Recognition of a cyanobacterial Peptidase S1 by a small helical binder

A protein surface that mixes exposed hydrocarbon with charged groups poses a double problem. A partner must cover the nonpolar part closely while repaying the polar groups for the water they lose. The site studied here, on Peptidase S1 from Cyanophyceae, was of this kind, with leucine and proline side chains lying among loops and arginines. The sequence used may represent one domain of the protein.

Target: MHPRPILTFGAIAALMPLWASSGAIAQSRPNPVVYSSGVTLFEDITLTPNFTPNPATVRGLSGGNQAASDMVQSTQSSTGLCNGFINDQPDHTMVLTQPFPYLSLQVQSRQDTTLIVRDQDGNTWCNDNYQTFSPAIIGEWAAGTYRIWVGGISPRQSAPYVITLSETPETAANPVSPSTIPQLQR

Starting binder: SIIYYLANMDEEDKEEFLEILREAYEGDQYDNFFDELDDLVEEYEKETDDEDEVKRIKSHIKELRKRL

Co-folded model of the target and the binder:
């Protein structure tokens, strides 16, 4: 079995060997930027407190054929259910250079989506409030590296989305009360 | 997944995706993006037995490339 470097990562030490998965992709890597030889979605992002523009945005295409609950090995997290279908590879990598007392990560799409976030230590947060509001994970975020998946409700369902990252409740893409969206805790 | 999106996109999806690509990329970045996409489709072709789906994906990629 051959591990192939399919992913685009920043300067973070890729401590883990790649594992075999269905749909492995061969590639080359001229730059560690917008995409790699894997189908890297639109953009990885690095945020420092007081970033501009606020909100910041990144875009991608939702969906995949792997059940999110299988990847997470759970049907739920402290921030919500781990439902839906995702790619094997993360859609975005987000680096937070310092702690954020408040950060809102919200997904907007024409179709229902689900959101999975995993840090470098394997802590995982899920949210799928697609029936009432777009998925979101909001709260206090520790410094670190976060891998983000945006999935679809059904296998192979895919649509464009925008992730909005806001440092204030006033600039959040969906200005709902924090009490109605599960909050991220360190 | 971009493969599933490309396989099933209608005209409204194509117009939306073109807008996204034009906002995200400039100049040679389009060529790099589509080169990577061609490689992804080639790998997908090895794993699927749905030849019509692959043809449809390739046709949509060709159309997108032409309209950019």
């Amino acid at each position: 079995m051959h591990p192939r470097p399919i992913l685009t990562f920043g300067a973070i030490a890729a401590l883990m060997p790649l594992w075999a998965s269905s749909g492995a992709i061969a590639q080359s890597r001229p730059n560690p930027v917008v995409y790699s030889s894997g189908v890297t979605l639109f953009e990885d992002i690095t945020l420092t407190p007081n970033f501009t523009p606020n909100p910041a945005t990144v875009r991608g295409l939702s969906g995949g054929n792997q059940a999110a609950s299988d990847m997470v090995q759970s049907t739920q997290s402290s921030t919500g259910l781990c439902n839906g279908f995702i790619n094997d590879q993360p859609d975005h990598t987000m680096v937070l250079t310092q702690p954020f007392p408040y950060l809102s990560l919200q997904v907007q799409s024409r179709q229902d989506t689900t959101l999975i976030v995993r840090d470098q230590d394997g802590n995982t947060w899920c949210n799928d409030n697609y029936q009432t509001f777009s998925p979101a994970i909001i709260g206090e975020w520790a410094a670190g590296t976060y891998r983000i998946w945006v999935g679809g409700i059904s296998p192979r369902q895919s649509a464009p989305y925008v992730i909005t990252l806001s440092e204030t409740p006033e600039t959040a893409a969906n200005p709902v009360s924090p009490s109605t969206i599960p909050q991220l805790q360190r | 997944s971009i493969i599933y999106y490309l396989a099933n996109m209608d005209e409204e999806d194509k117009e939306e995706f073109l807008e996204i690509l034009r906002e995200a990329y400039e100049g040679d970045q389009y060529d790099n993006f589509f080169d990577e996409l061609d490689d992804l489709v080639e790998e997908y072709e090895k794993e699927t037995d749905d030849e019509d789906e692959v043809k449809r994906i390739k046709s949509h990629i060709k159309e997108l490339r032409k309209r950019l």

All structures and binding outcomes described here were computed, and none was measured.

The 68-residue binder began with its N-terminus hydrogen-bonded to the target backbone. Its I2, Y5 and F17 gathered around target L61, and its acidic residues paired with target R59, R110 and R156. Each mutant was made from, and compared with, the best design so far, called the baseline.

The first mutant, I20E/N32W, replaced an isoleucine resting on target P160 and an asparagine hydrogen-bonded to target Y35. The result was a predicted loss. No reliable complex emerged, and although a carboxylate is a poor cover for a proline ring, the bulky tryptophan could equally have been responsible.

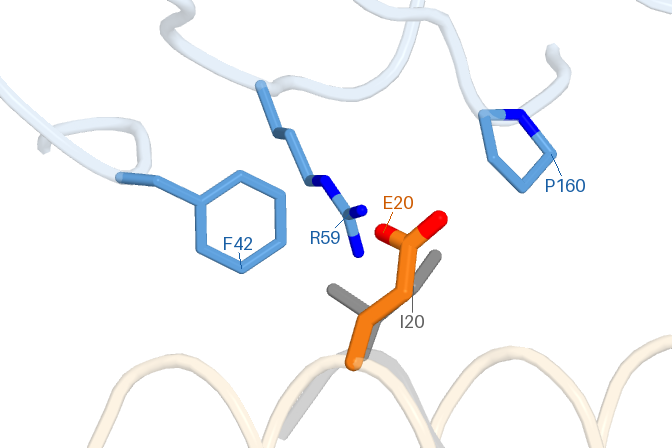
I20E near target F42, R59 and P160, with the old side chain in gray, the new one in orange and target residues in blue. These views use one predicted model apiece and draw its polar contacts as dashes; only those that persist from model to model count as bonds in the text.

Y25M/E36S changed a loop tyrosine that touched target V34 and a helix 3 glutamate with no consistent partner. The calculation disfavored it and left the binder's placement uncertain. Losing the aromatic contact or weakening the helix with serine were both plausible causes.

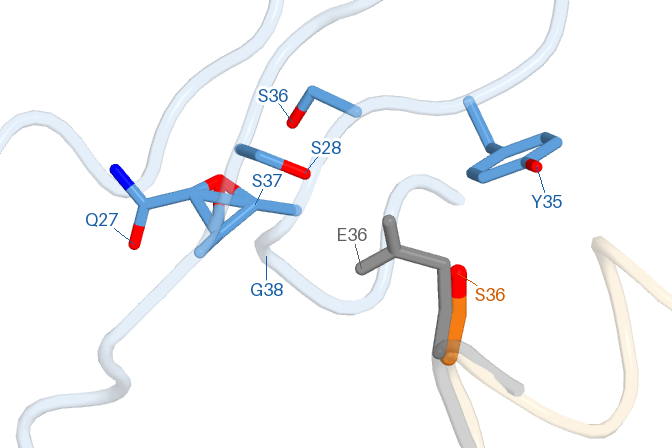
E36S beside target Y35, S36, S37 and G38.

In E23M/E53Q, both original glutamates formed salt bridges, E23 with target R59 and E53 with target R156. The pair was predicted to impair binding. No dependable geometry was obtained, but neither neutral replacement could form an ion pair, which suggested that at least one bridge mattered.

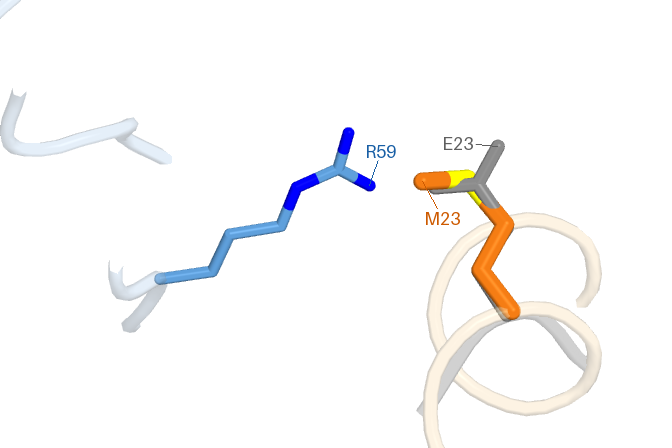
E23M and target R59.

Y5F/A24D altered a tyrosine lying against target L61, S158, A159 and P160, along with an alanine that had no regular contact. This mutant gave a predicted gain and became the baseline. The binder moved, F5 kept all four neighbors, and D24 touched target V39 and hydrogen-bonded to T40. Binder E12 also came against target R110. Removing a hydroxyl from a largely nonpolar patch may have helped, as may the new hydrogen bond, but the two mutations were not tested separately.

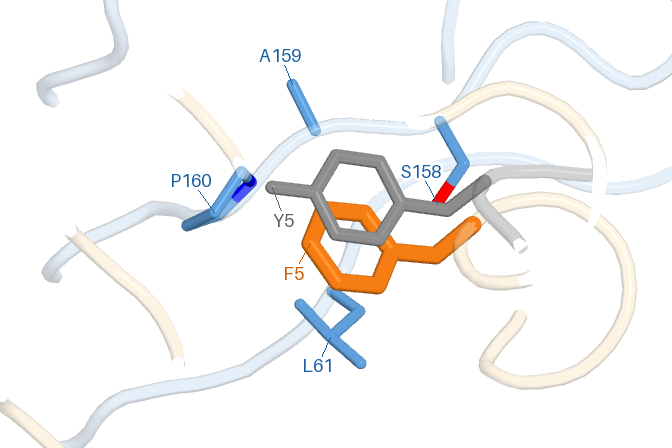
Y5F among target L61, S158, A159 and P160.

E12I replaced a glutamate that both leaned on target R110 and formed a salt bridge with it. Predicted binding was essentially unchanged, and the baseline was retained. I12 still touched the arginine, while a repositioning brought binder F33 against target Y35. Either that salt bridge was worth little or the nonpolar contacts made up for it.

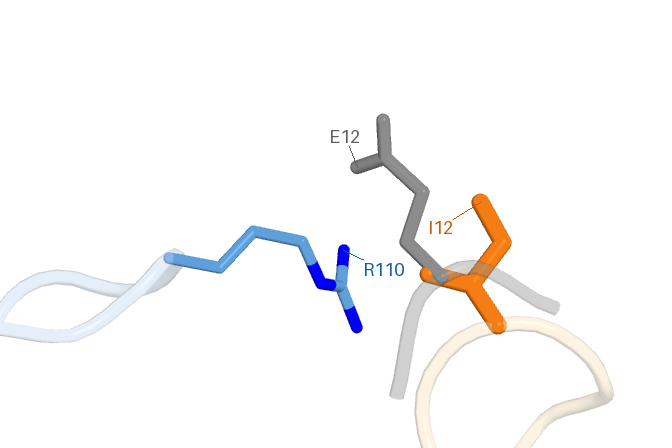
E12I next to target R110.

S1E/F33K involved the terminal serine, whose backbone hydrogen-bonded to target L61, S62, G63 and S158, and a phenylalanine without a lasting target contact. It was computed to be highly unfavorable, and no trustworthy complex was found. Glutamate may have crowded the terminal hydrogen bonds, or lysine may have disturbed the binder's own core.

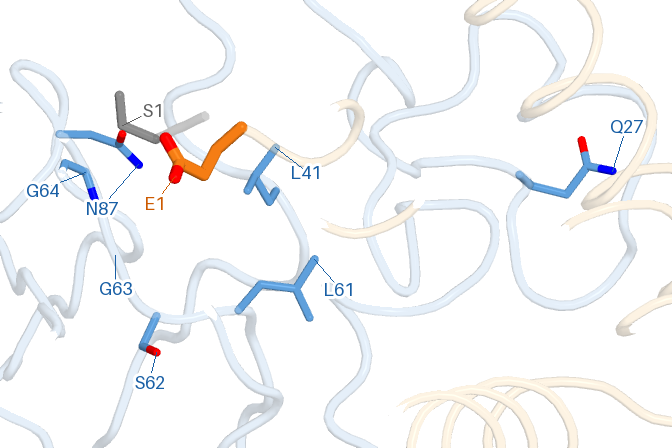
S1E near target L61, S62, G63 and N87.

Y4Q/E12Y exchanged the tyrosine that covered target G64, N65 and R156, and the glutamate paired with target R110. A large loss was predicted, with no well-defined binding mode. Since isoleucine had been tolerated at position 12, the missing charge there seemed an insufficient explanation. The bulk of Y12 or the neutral amide of Q4 remained possible causes.

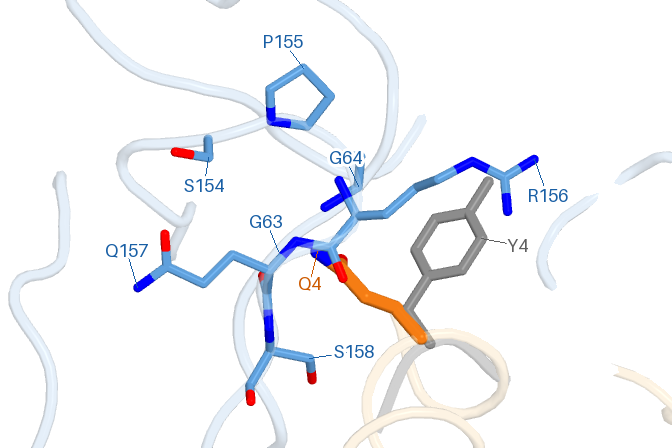
Y4Q near target G63, G64 and R156.

Y4D replaced the same tyrosine, again removing the ring from target G64, N65 and R156. This mutant was expected to be a stronger binder and was adopted as the baseline. D4 formed a salt bridge with R156. As the binder resettled, its N8 hydrogen-bonded to the backbone of target R156 and its D13 to target Q111, although S1 lost its bond to L61. The ring was evidently dispensable, and the benefit probably came from a charge complementary to the arginine, which glutamine could not supply.

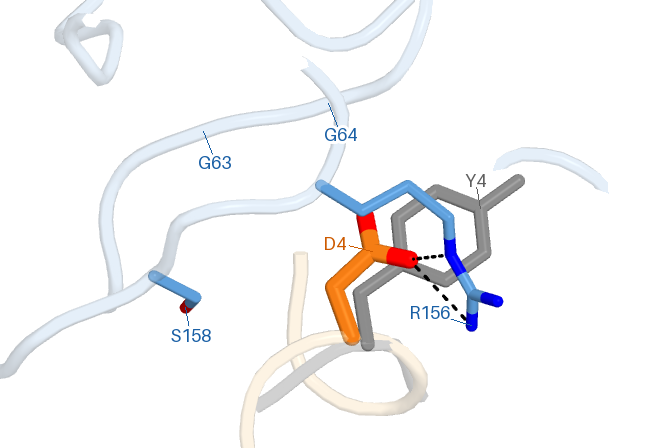
Y4D with target G63, G64, R156 and S158.

I20F/E23D changed two neighbors of target R59, an isoleucine now lying against it and a glutamate ion-paired with it. The calculation strongly disfavored the combination and could not place the binder with confidence. The ring might have been too large, or the aspartate too short to reach.

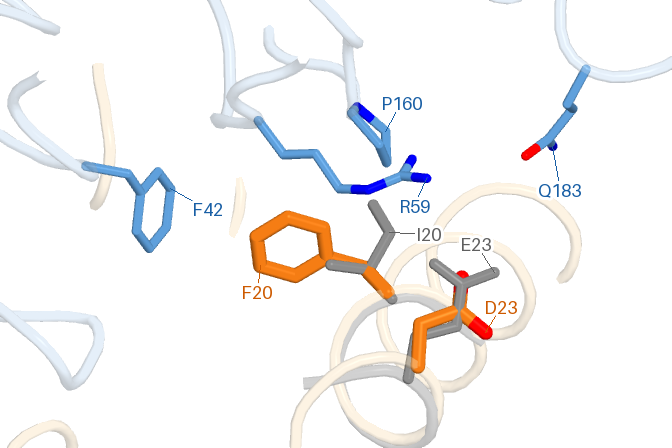
I20F and E23D near target F42, R59 and P160.

I20F alone replaced the isoleucine beside target R59 while keeping the glutamate. It too was predicted to impair binding severely, again without a settled complex. Phenylalanine was therefore enough to cause a large predicted loss, and the effect of E23D remained unknown. Together with the earlier I20E mutant, this suggested a position suited to a compact aliphatic group.

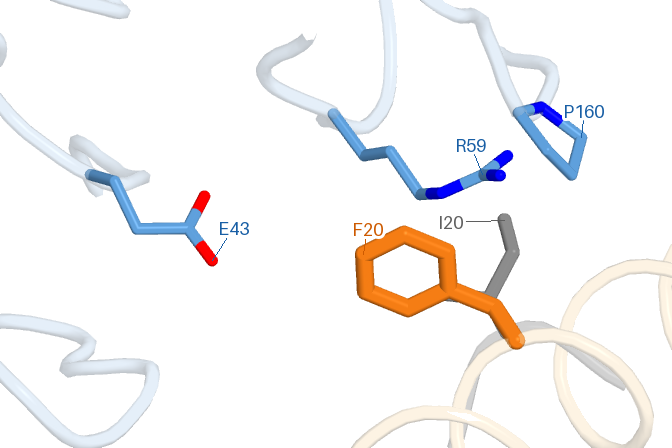
I20F beside target E43, R59 and P160.

F5L/N8Y altered the phenylalanine on the target's L61 and P160 patch and the asparagine bonded to the backbone of target R156. The predicted loss was large. The binder took up a different arrangement, with L5 against target Y35 and V39 and Y8 only grazing S36 and S37. Leucine may have covered the original patch too poorly to hold the binder there, though the tyrosine could also have displaced it.

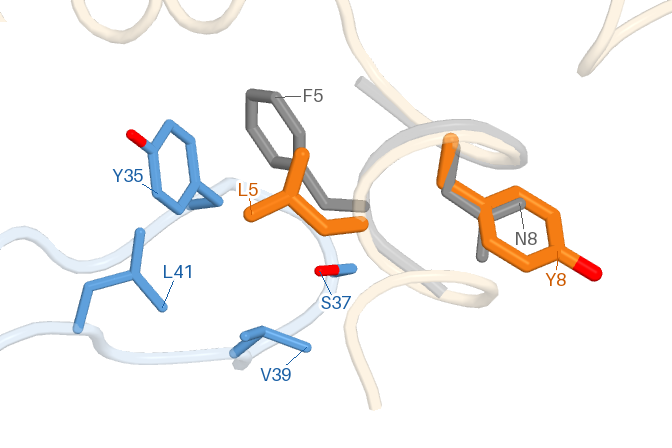
F5L and N8Y with target Y35, S37, V39 and L41.

E16R/D24P replaced a glutamate touching target P160 and an aspartate that by then had no persistent partner. The mutant was expected to be a much weaker binder, and its position on the target was unresolved. Arginine introduced positive charge near target R59 and R110, while proline could have distorted the end of helix 2.

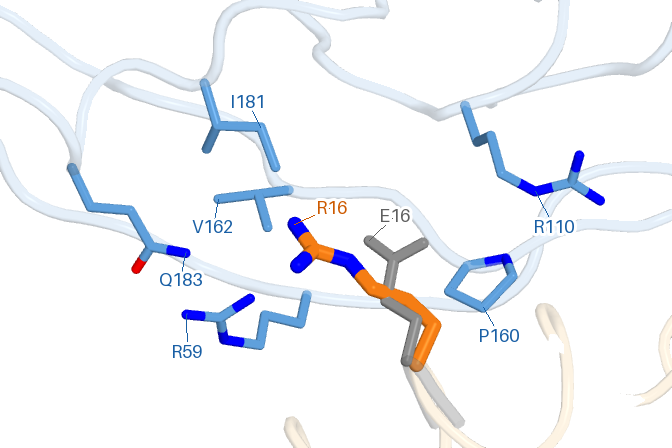
E16R near target R59, R110 and P160.

E36W substituted a glutamate that only brushed target P32, V33 and V34. It was computed to be unfavorable. The tryptophan did lie against target P32 and Y35, so the contacts did not explain the result.

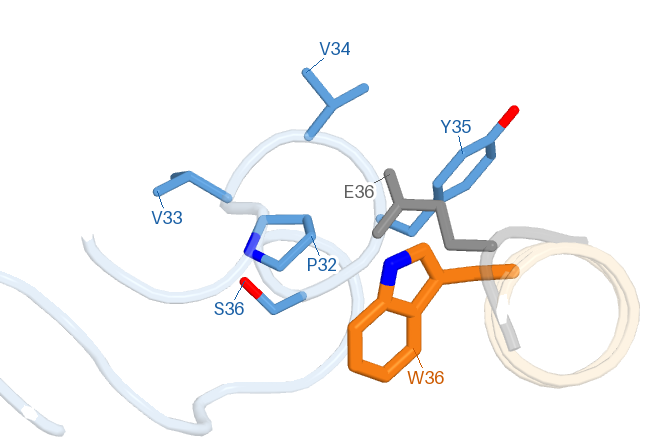
E36W alongside target P32, V33, V34 and Y35.

F33Y added a hydroxyl to a ring that made no consistent contact with the target. The calculation disfavored it, even though Y33 reached target V39. As with the lysine tried earlier, a polar group may have been unwelcome at this position in the fold.

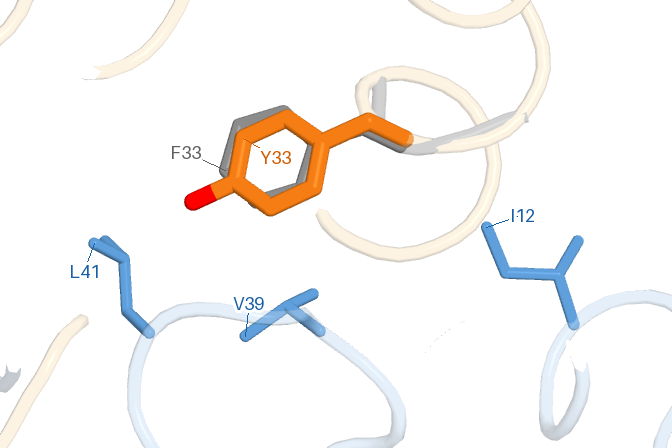
F33Y near target I12, V39 and L41.

M9P/L37I changed a loop methionine and a helix 3 leucine, neither in regular contact with the target. The pair was predicted to improve binding and was carried forward. The new residues also stayed off the target, but the binder shifted so that S1 recovered its backbone bond to target L61 and touched N87, while N8 lost its bond to R156. The effect was presumably indirect, through a stiffer loop, altered helix packing or both.

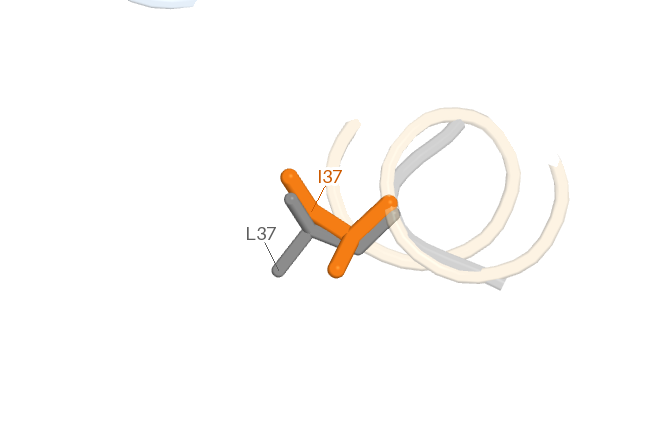
L37I, with no target residue close enough to be drawn.

F5M/D13N replaced the phenylalanine on the nonpolar patch and an aspartate that formed a salt bridge with target R110, hydrogen-bonded to Q111 and touched A159 and P160. A predicted loss followed. M5 kept the same four neighbors. N13 stayed against A159 and P160 but now hydrogen-bonded to R110 and the backbone of S158, and in the adjusted complex binder E16 paired with R110. These contacts apparently did not compensate for losing the rigid ring, the charge or both.

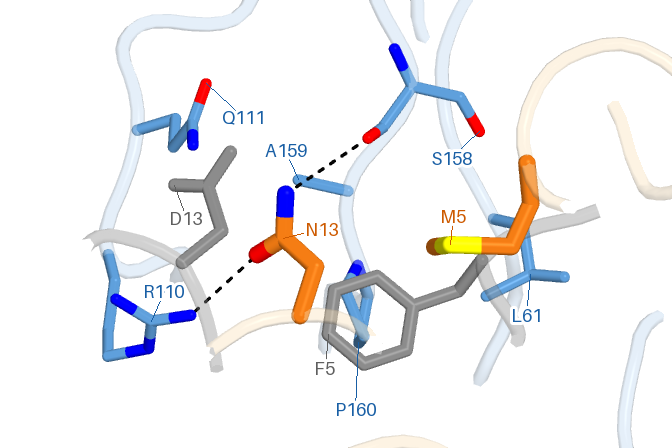
D13N and F5M with target L61, R110, Q111, S158, A159 and P160.

The best design overall carried Y4D/Y5F/M9P/A24D/L37I. It was predicted to bind far better than the starting binder, through a confidently modelled interface.

Final binder: SIIDFLANPDEEDKEEFLEILREDYEGDQYDNFFDEIDDLVEEYEKETDDEDEVKRIKSHIKELRKRL

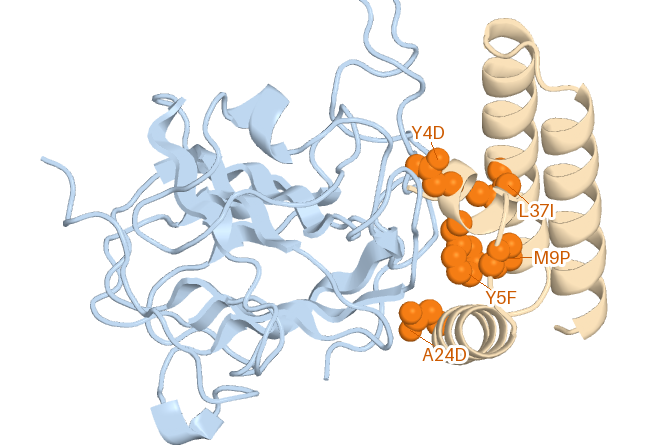
The final complex, with the target in pale blue, the binder in pale orange and side chains that differ from the start as orange spheres.

The predictions favored a nonpolar center bordered by acids. In the center, binder S1 supplied backbone hydrogen bonds to target L61, S62 and G63, while I2, F5 and F17 covered L61. Position 5, which also reached target P160, did best as phenylalanine, though it was only ever varied alongside another mutation. Position 20 called for a compact aliphatic side chain against target L41 and R59. At the border, the favored arrangement set binder D4 and E53 against target R156, with Y44 adding a hydrogen bond, and D13 against target R110 and Q111. Position 12 accepted either glutamate or isoleucine.

The calculations argued most clearly against phenylalanine at position 20, and also against tyrosine at 33 and tryptophan at 36, where added peripheral contacts accompanied predicted losses. Evidence from paired mutations further cautioned against enlarging residue 1, neutralizing the acids at 13, 23 and 53, or placing positive charge among the target's arginines.